Binding a helical surface of a Pseudomonas short-chain dehydrogenase

How can a small protein cover a stretch of greasy side chains when charged and polar groups lie among them? Burying hydrocarbon is generally favorable, but stripping water from a charge has a cost. A helical site on a short-chain dehydrogenase from Pseudomonas poses this problem to a 94-residue minibinder. All structures and binding effects here are computed predictions, not measurements.

Target sequence: MNGYIPLQHTPADNPVLLINPHAPLVDLLACADQRIRALHKLMNSLSGMTAQTADASDLFQIADIASLLLGDGVALLDVAQGQALEWANKAF

Starting binder: SPLLNDFIIAFLSLVIRSVMLSAIEDGKDPAEMEKKEQKLKKKLDEAARKFKEGKDNEAFDIIKDILDDLIKIATSPSNIEYAKDFKELVERNQ

Modelled complex:
Amino acid sequence: MNGYIPLQHTPADNPVLLINPHAPLVDLLACADQRIRALHKLMNSLSGMTAQTADASDLFQIADIASLLLGDGVALLDVAQGQALEWANKAF
Amino acid sequence: SPLLNDFIIAFLSLVIRSVMLSAIEDGKDPAEMEKKEQKLKKKLDEAARKFKEGKDNEAFDIIKDILDDLIKIATSPSNIEYAKDFKELVERNQ
Repeated sequence: MNGYIPLQHTPADNPVLLINPHAPLVDLLACADQRIRALHKLMNSLSGMTAQTADASDLFQIADIASLLLGDGVALLDVAQGQALEWANKAF
Repeated sequence: SPLLNDFIIAFLSLVIRSVMLSAIEDGKDPAEMEKKEQKLKKKLDEAARKFKEGKDNEAFDIIKDILDDLIKIATSPSNIEYAKDFKELVERNQ
């Protein structure tokens, strides 16, 4: 898959999860929206937590999940933005 | 909490970008959307500074202003719903 973009920072030699930069812009945005939706639900859950003692490992696990979703969203929107710039340059 | 505040800033940065790109996809002028995005990013940076200064209520006021602007700009019903829901969440926790 020439030109496919690694989803997150992985070793350059063997990337596993790749973004198809040739996907329609609407599809790239829909994939990013799925991550935004998941992050929104996670934020709602965090804001509802009381002052109950939480295990430190639970907080790190939540942060790891949020980091993955944010990274995916950023990578998808970076590809979408690059596609939009290509169209603007070609249009005139 | 400082962790939650950092998460809120990162989340809003992502939402701002999504709203602007979706508006461009729906036919809005890319130059106008980029100008609006930069304005909102400046507001978001100010909110982040208020969090670091411990002025959480001031930061949340700025975040509500950002969400109001996003509701006006958004072309997608789902983005409008997310912004409205998030604004209500902020108001409940101030």

At the start, binder helix 1 lays F7, A10, F11, L14, R17, L21 and E25 along the site, while helix 4 meets the target around its R37, H40 and M43. Each step makes one change to the parent, meaning the best binder so far, and only improvements are carried forward.

Which is predicted to bind more tightly, the L14T variant or the parent? The parent, by far. Binder L14, on helix 1, nestles among target I36, G73, V74 and L77. With threonine there, no reliable bound arrangement emerges. A shorter, polar side chain probably cannot fill the nonpolar space over the target's glycine.

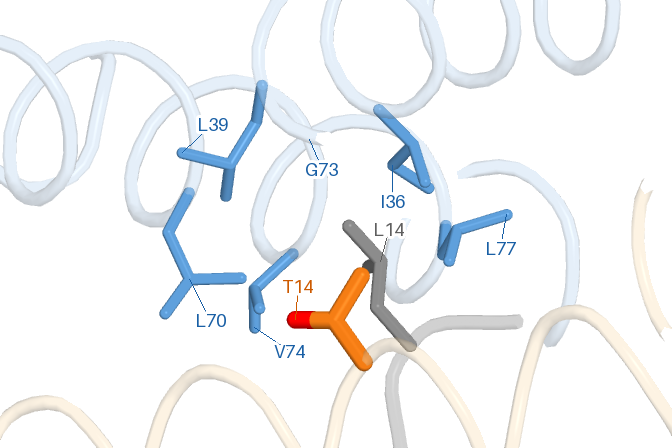
L14T is shown with the old side chain gray, the new one orange, and target I36, L39, L70, G73, V74 and L77 blue. Dashes in these pictures mark polar contacts in a single prediction; the text counts only contacts that most of the models share.

In which direction does S18L move predicted binding? Upward, and this variant becomes the parent. The helix 1 serine only grazes target I36 and L77, whereas leucine rests against L29, D33 and I36. The gain plausibly comes from burying surface that serine is too small to cover.

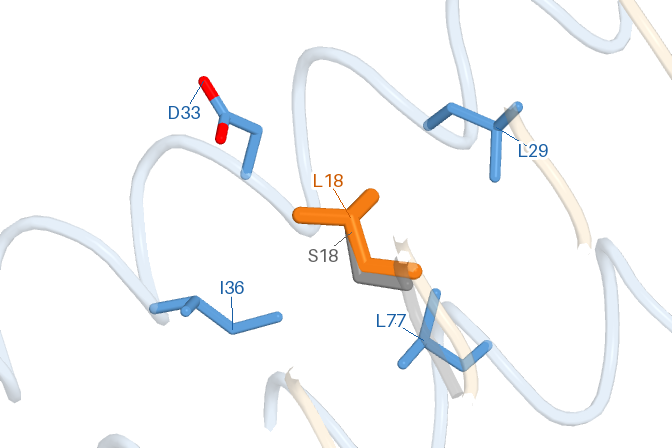
S18L is shown with target L29, D33, I36 and L77.

Is R17H predicted to improve on the parent? No, it is a large setback. On helix 1, arginine forms a salt bridge with target D78, hydrogen-bonds to Q81 and the backbone of L77, and lies against L77. Histidine still touches L77 and Q81 but makes none of these polar links, probably because it is shorter and mostly uncharged.

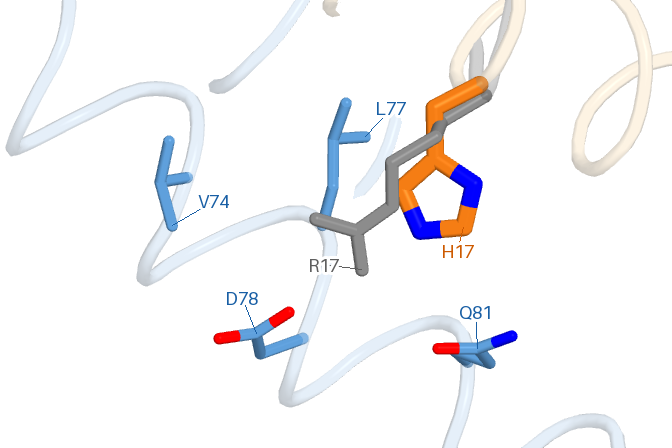
R17H is shown with target V74, L77, D78 and Q81.

Is S22T expected to be deleterious to binding? No, it is neutral, and the parent stays. Serine and threonine at this helix 1 position both merely brush target L29, so the added methyl group seems to find little to do.

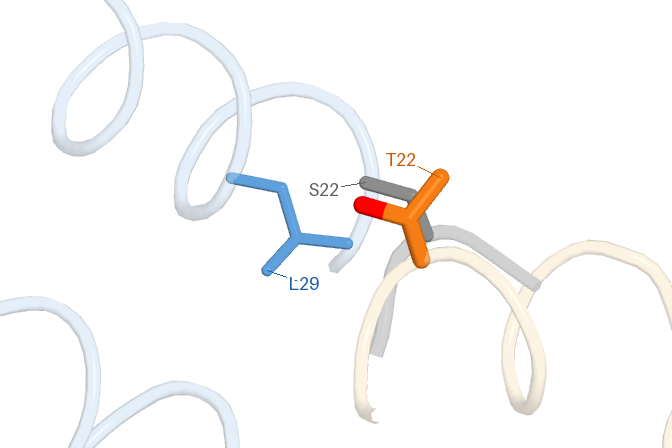
S22T is shown beside target L29.

Which binds more tightly in the prediction, the P30K variant or the parent? The parent does. Proline, on helix 2, touches target A88, and lysine reaches both L85 and A88, while several helix 1 contacts shift. These contacts do not clearly explain the loss. Proline's rigidity may help hold the binder's shape.

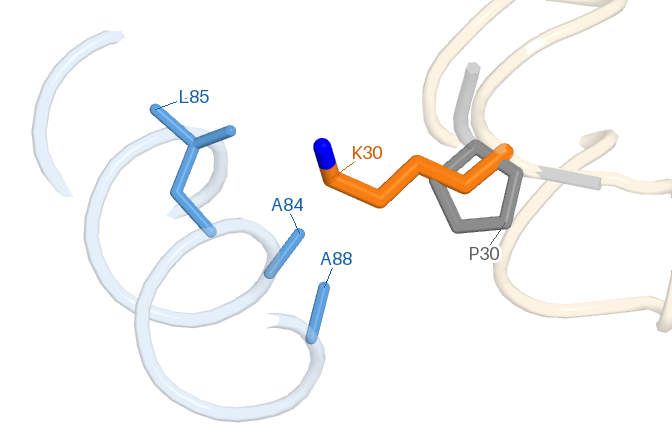
P30K is shown with target A84, L85 and A88.

Which way does Y82F shift computed binding? Neither way, so tyrosine stays. In the parent, this helix 4 residue leans on target R37. Phenylalanine, lacking the hydroxyl, also meets I36 and H40, and the backbone of binder S78 gains a hydrogen bond to target R37. Losses elsewhere, including binder L18 against target L29, may offset these gains.

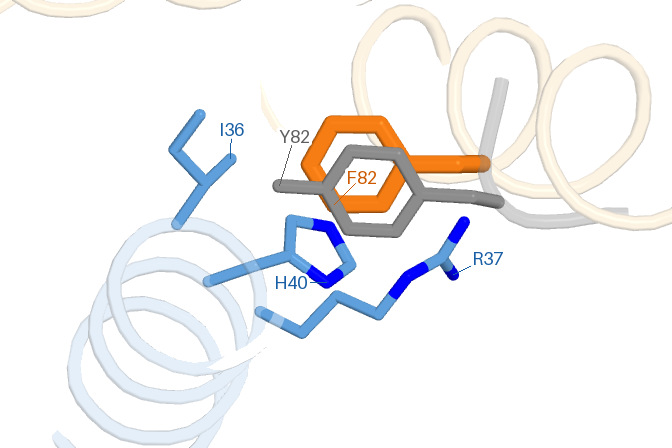
Y82F is shown with target I36, R37 and H40.

Is the F86S variant predicted to be an improvement? No, it is roughly equal. The helix 4 phenylalanine sits against target M43, while serine scarcely reaches H40. That a whole ring can go at no evident cost suggests that this contact contributes little.

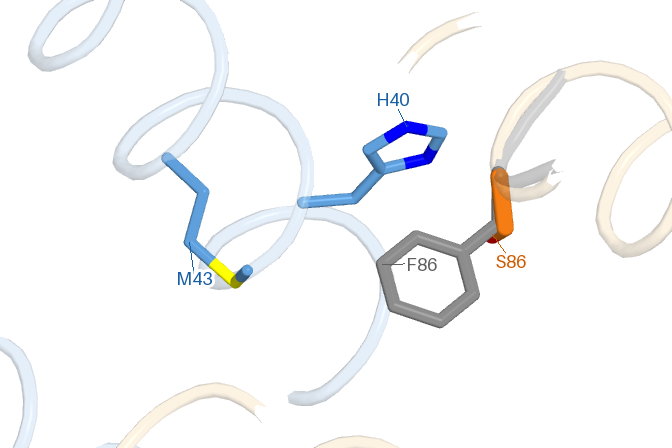
F86S is shown with target H40 and M43.

Does E25A harm modelled binding? No, it is neutral. Glutamate, on helix 1, touches target L25, V26 and L29, and alanine keeps only L25. A carboxylate is a poor partner for these nonpolar groups, which may be why its extra reach is not missed.

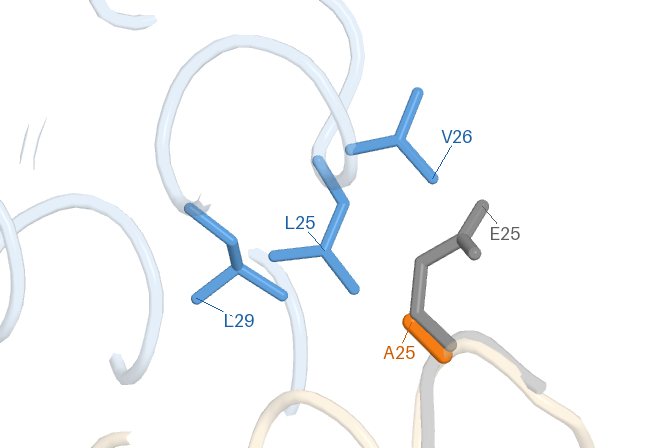
E25A is shown with target L25, V26 and L29.

Of the L18D variant and the parent, which is expected to hold the target more tightly? The parent. Leucine covers target L29, D33 and I36. Aspartate touches I36 and L77 but brings a negative charge close to that of D33. Repulsion and reduced nonpolar burial probably outweigh the contacts gained elsewhere.

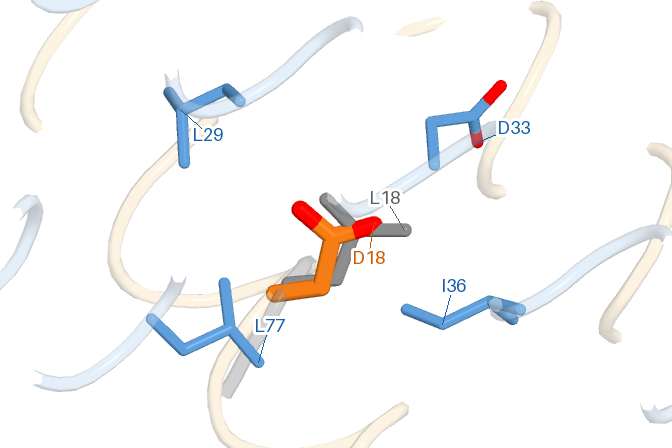
L18D is shown with target L29, D33, I36 and L77.

In which direction does predicted binding move with Y82L? Sharply upward, so Y82L joins S18L in the parent. Tyrosine contacts target R37, and leucine contacts both R37 and H40. The backbone of binder S78 now hydrogen-bonds to target R37, and binder F86 meets target H40. Yet Y82F makes similar contacts without benefit, so these alone cannot explain the gain. Leucine may simply fit here more easily than an aromatic ring.

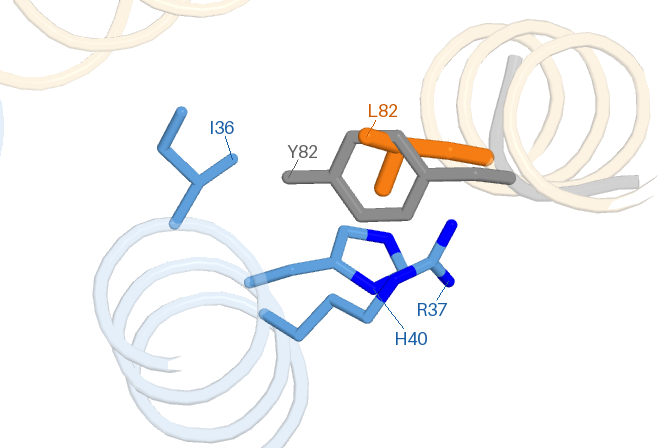
Y82L is shown with target I36, R37 and H40.

Is S22T predicted to improve on this new parent? No, the two are about equal. Either side chain again only skims target L29. Binder F7 picks up target L46, and binder S78 adds a hydrogen bond to target R37, with no apparent benefit.

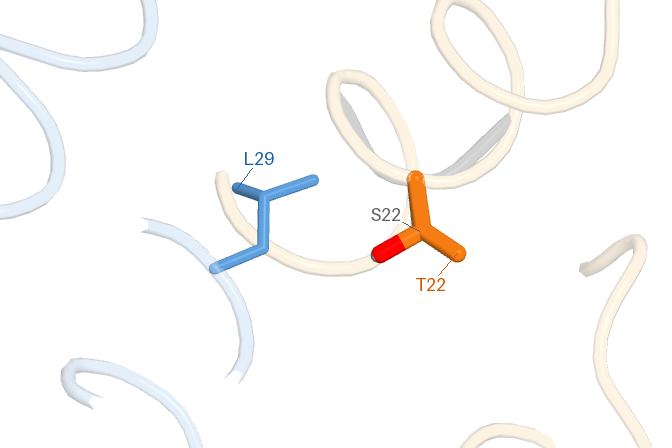
S22T is shown next to target L29.

Is R92N deleterious to computed binding? No, it is neutral. The helix 4 arginine hydrogen-bonds to target N44, while asparagine has no lasting contact with the target. Water can replace an exposed hydrogen bond at little cost, which may be the case here.

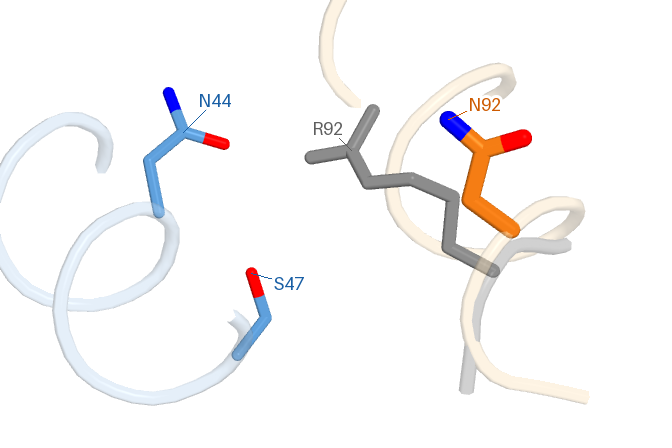
R92N is shown with target N44 and S47.

Which has the stronger predicted binding, the F86L variant or the parent? Neither; they look equivalent. Phenylalanine touches target H40 and M43, and leucine keeps only H40. Binder L89 and R92 also lose touch with target N44. As with F86S, the ring appears dispensable.

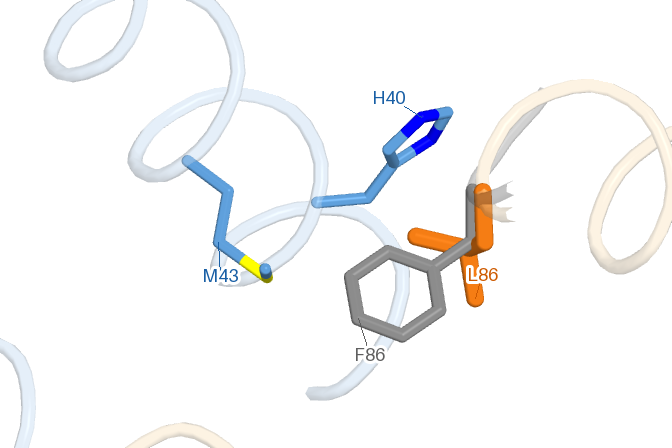
F86L is shown with target H40 and M43.

Does E34D move modelled binding up or down? It makes no appreciable difference. Glutamate, on helix 2, hardly reaches target L85, and the shorter aspartate makes no stable contact. There seems to be little here to lose.

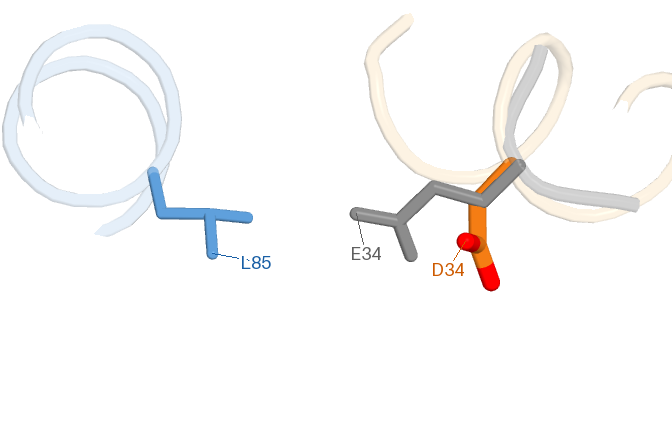
E34D is shown beside target L85.

Is L18E expected to be an improvement on the parent? No, it is far worse. Glutamate touches target D33 and I36, just as leucine does in this parent, but sets a negative charge beside D33. Helix 4 also loses contacts with target H40 and N44. Both acidic replacements fare badly, which points to repulsion as a likely cause, even when the same neighbors are touched.

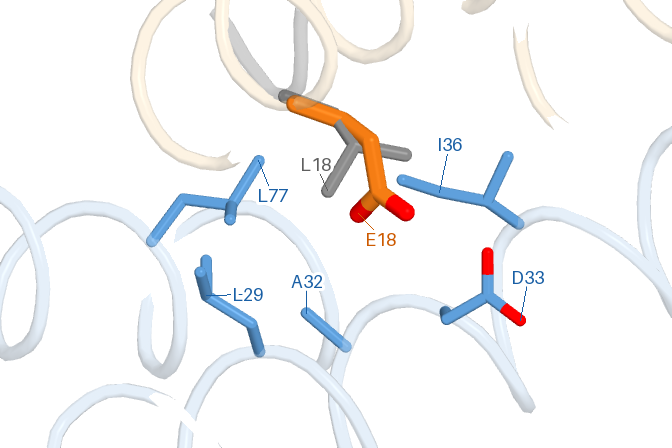
L18E is shown with target L29, A32, D33, I36 and L77.

Is R17N predicted to be deleterious? Yes, severely. Asparagine stays against target L77 but gives up arginine's salt bridge to D78 and its hydrogen bonds to Q81 and the L77 backbone. Together with R17H, this suggests that polarity alone cannot replace arginine's reach and charge.

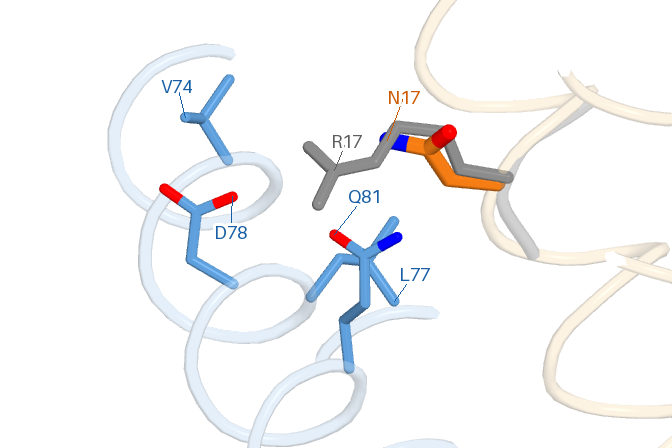
R17N is shown with target V74, L77, D78 and Q81.

Which is computed to bind more tightly, the F7L variant or the parent? The F7L variant, and the change is kept. Phenylalanine, on helix 1, lies against target A63 and A66, whereas leucine meets M43 and A66. Nearby, binder L3 gains target L46, and binder L4 gains target M43 and L46, although binder L82 and F86 leave target H40. The smaller side chain may let the start of helix 1 settle closer.

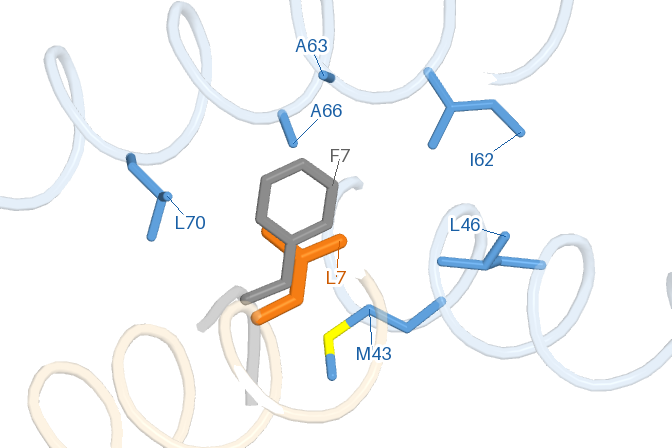
F7L is shown with target M43, L46, I62, A63, A66 and L70.

The best design of the series carries F7L/S18L/Y82L and is predicted to bind far better than the starting binder.

Its sequence: SPLLNDLIIAFLSLVIRLVMLSAIEDGKDPAEMEKKEQKLKKKLDEAARKFKEGKDNEAFDIIKDILDDLIKIATSPSNIELAKDFKELVERNQ

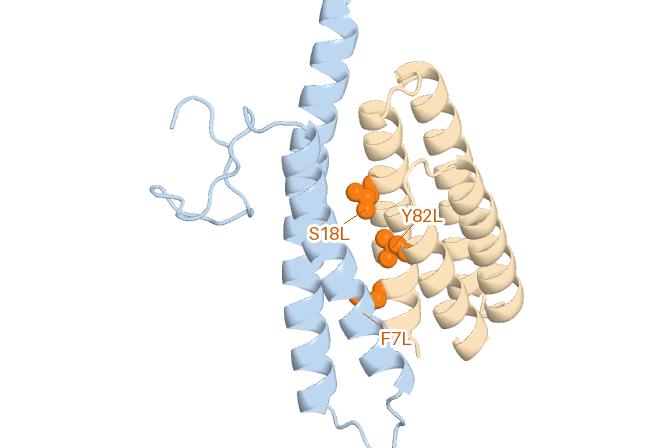
The whole final complex is shown with the target pale blue, the binder pale orange, and the side chains changed by F7L/S18L/Y82L as orange spheres.

For this target, the predictions favor a nonpolar stripe along binder helix 1. L14 sits over target G73 and V74, leucine at 18 covers target L29 and I36, and leucine suits position 7 better than phenylalanine. Binder F11 and L21 also lie in this stripe, though no step tests them. Beside it, the predictions strongly favor arginine at 17, long and charged enough to engage target D78 and Q81. On helix 4, they prefer leucine at 82, against target R37, to either aromatic residue tried.

Binder positions 22, 25, 34, 86 and 92 tolerate the changes tried without predicted gain. What the predictions disfavor is a small polar residue such as threonine at 14, a shorter neutral one at 17, lysine in place of proline at 30, and a negative charge at 18, next to target D33.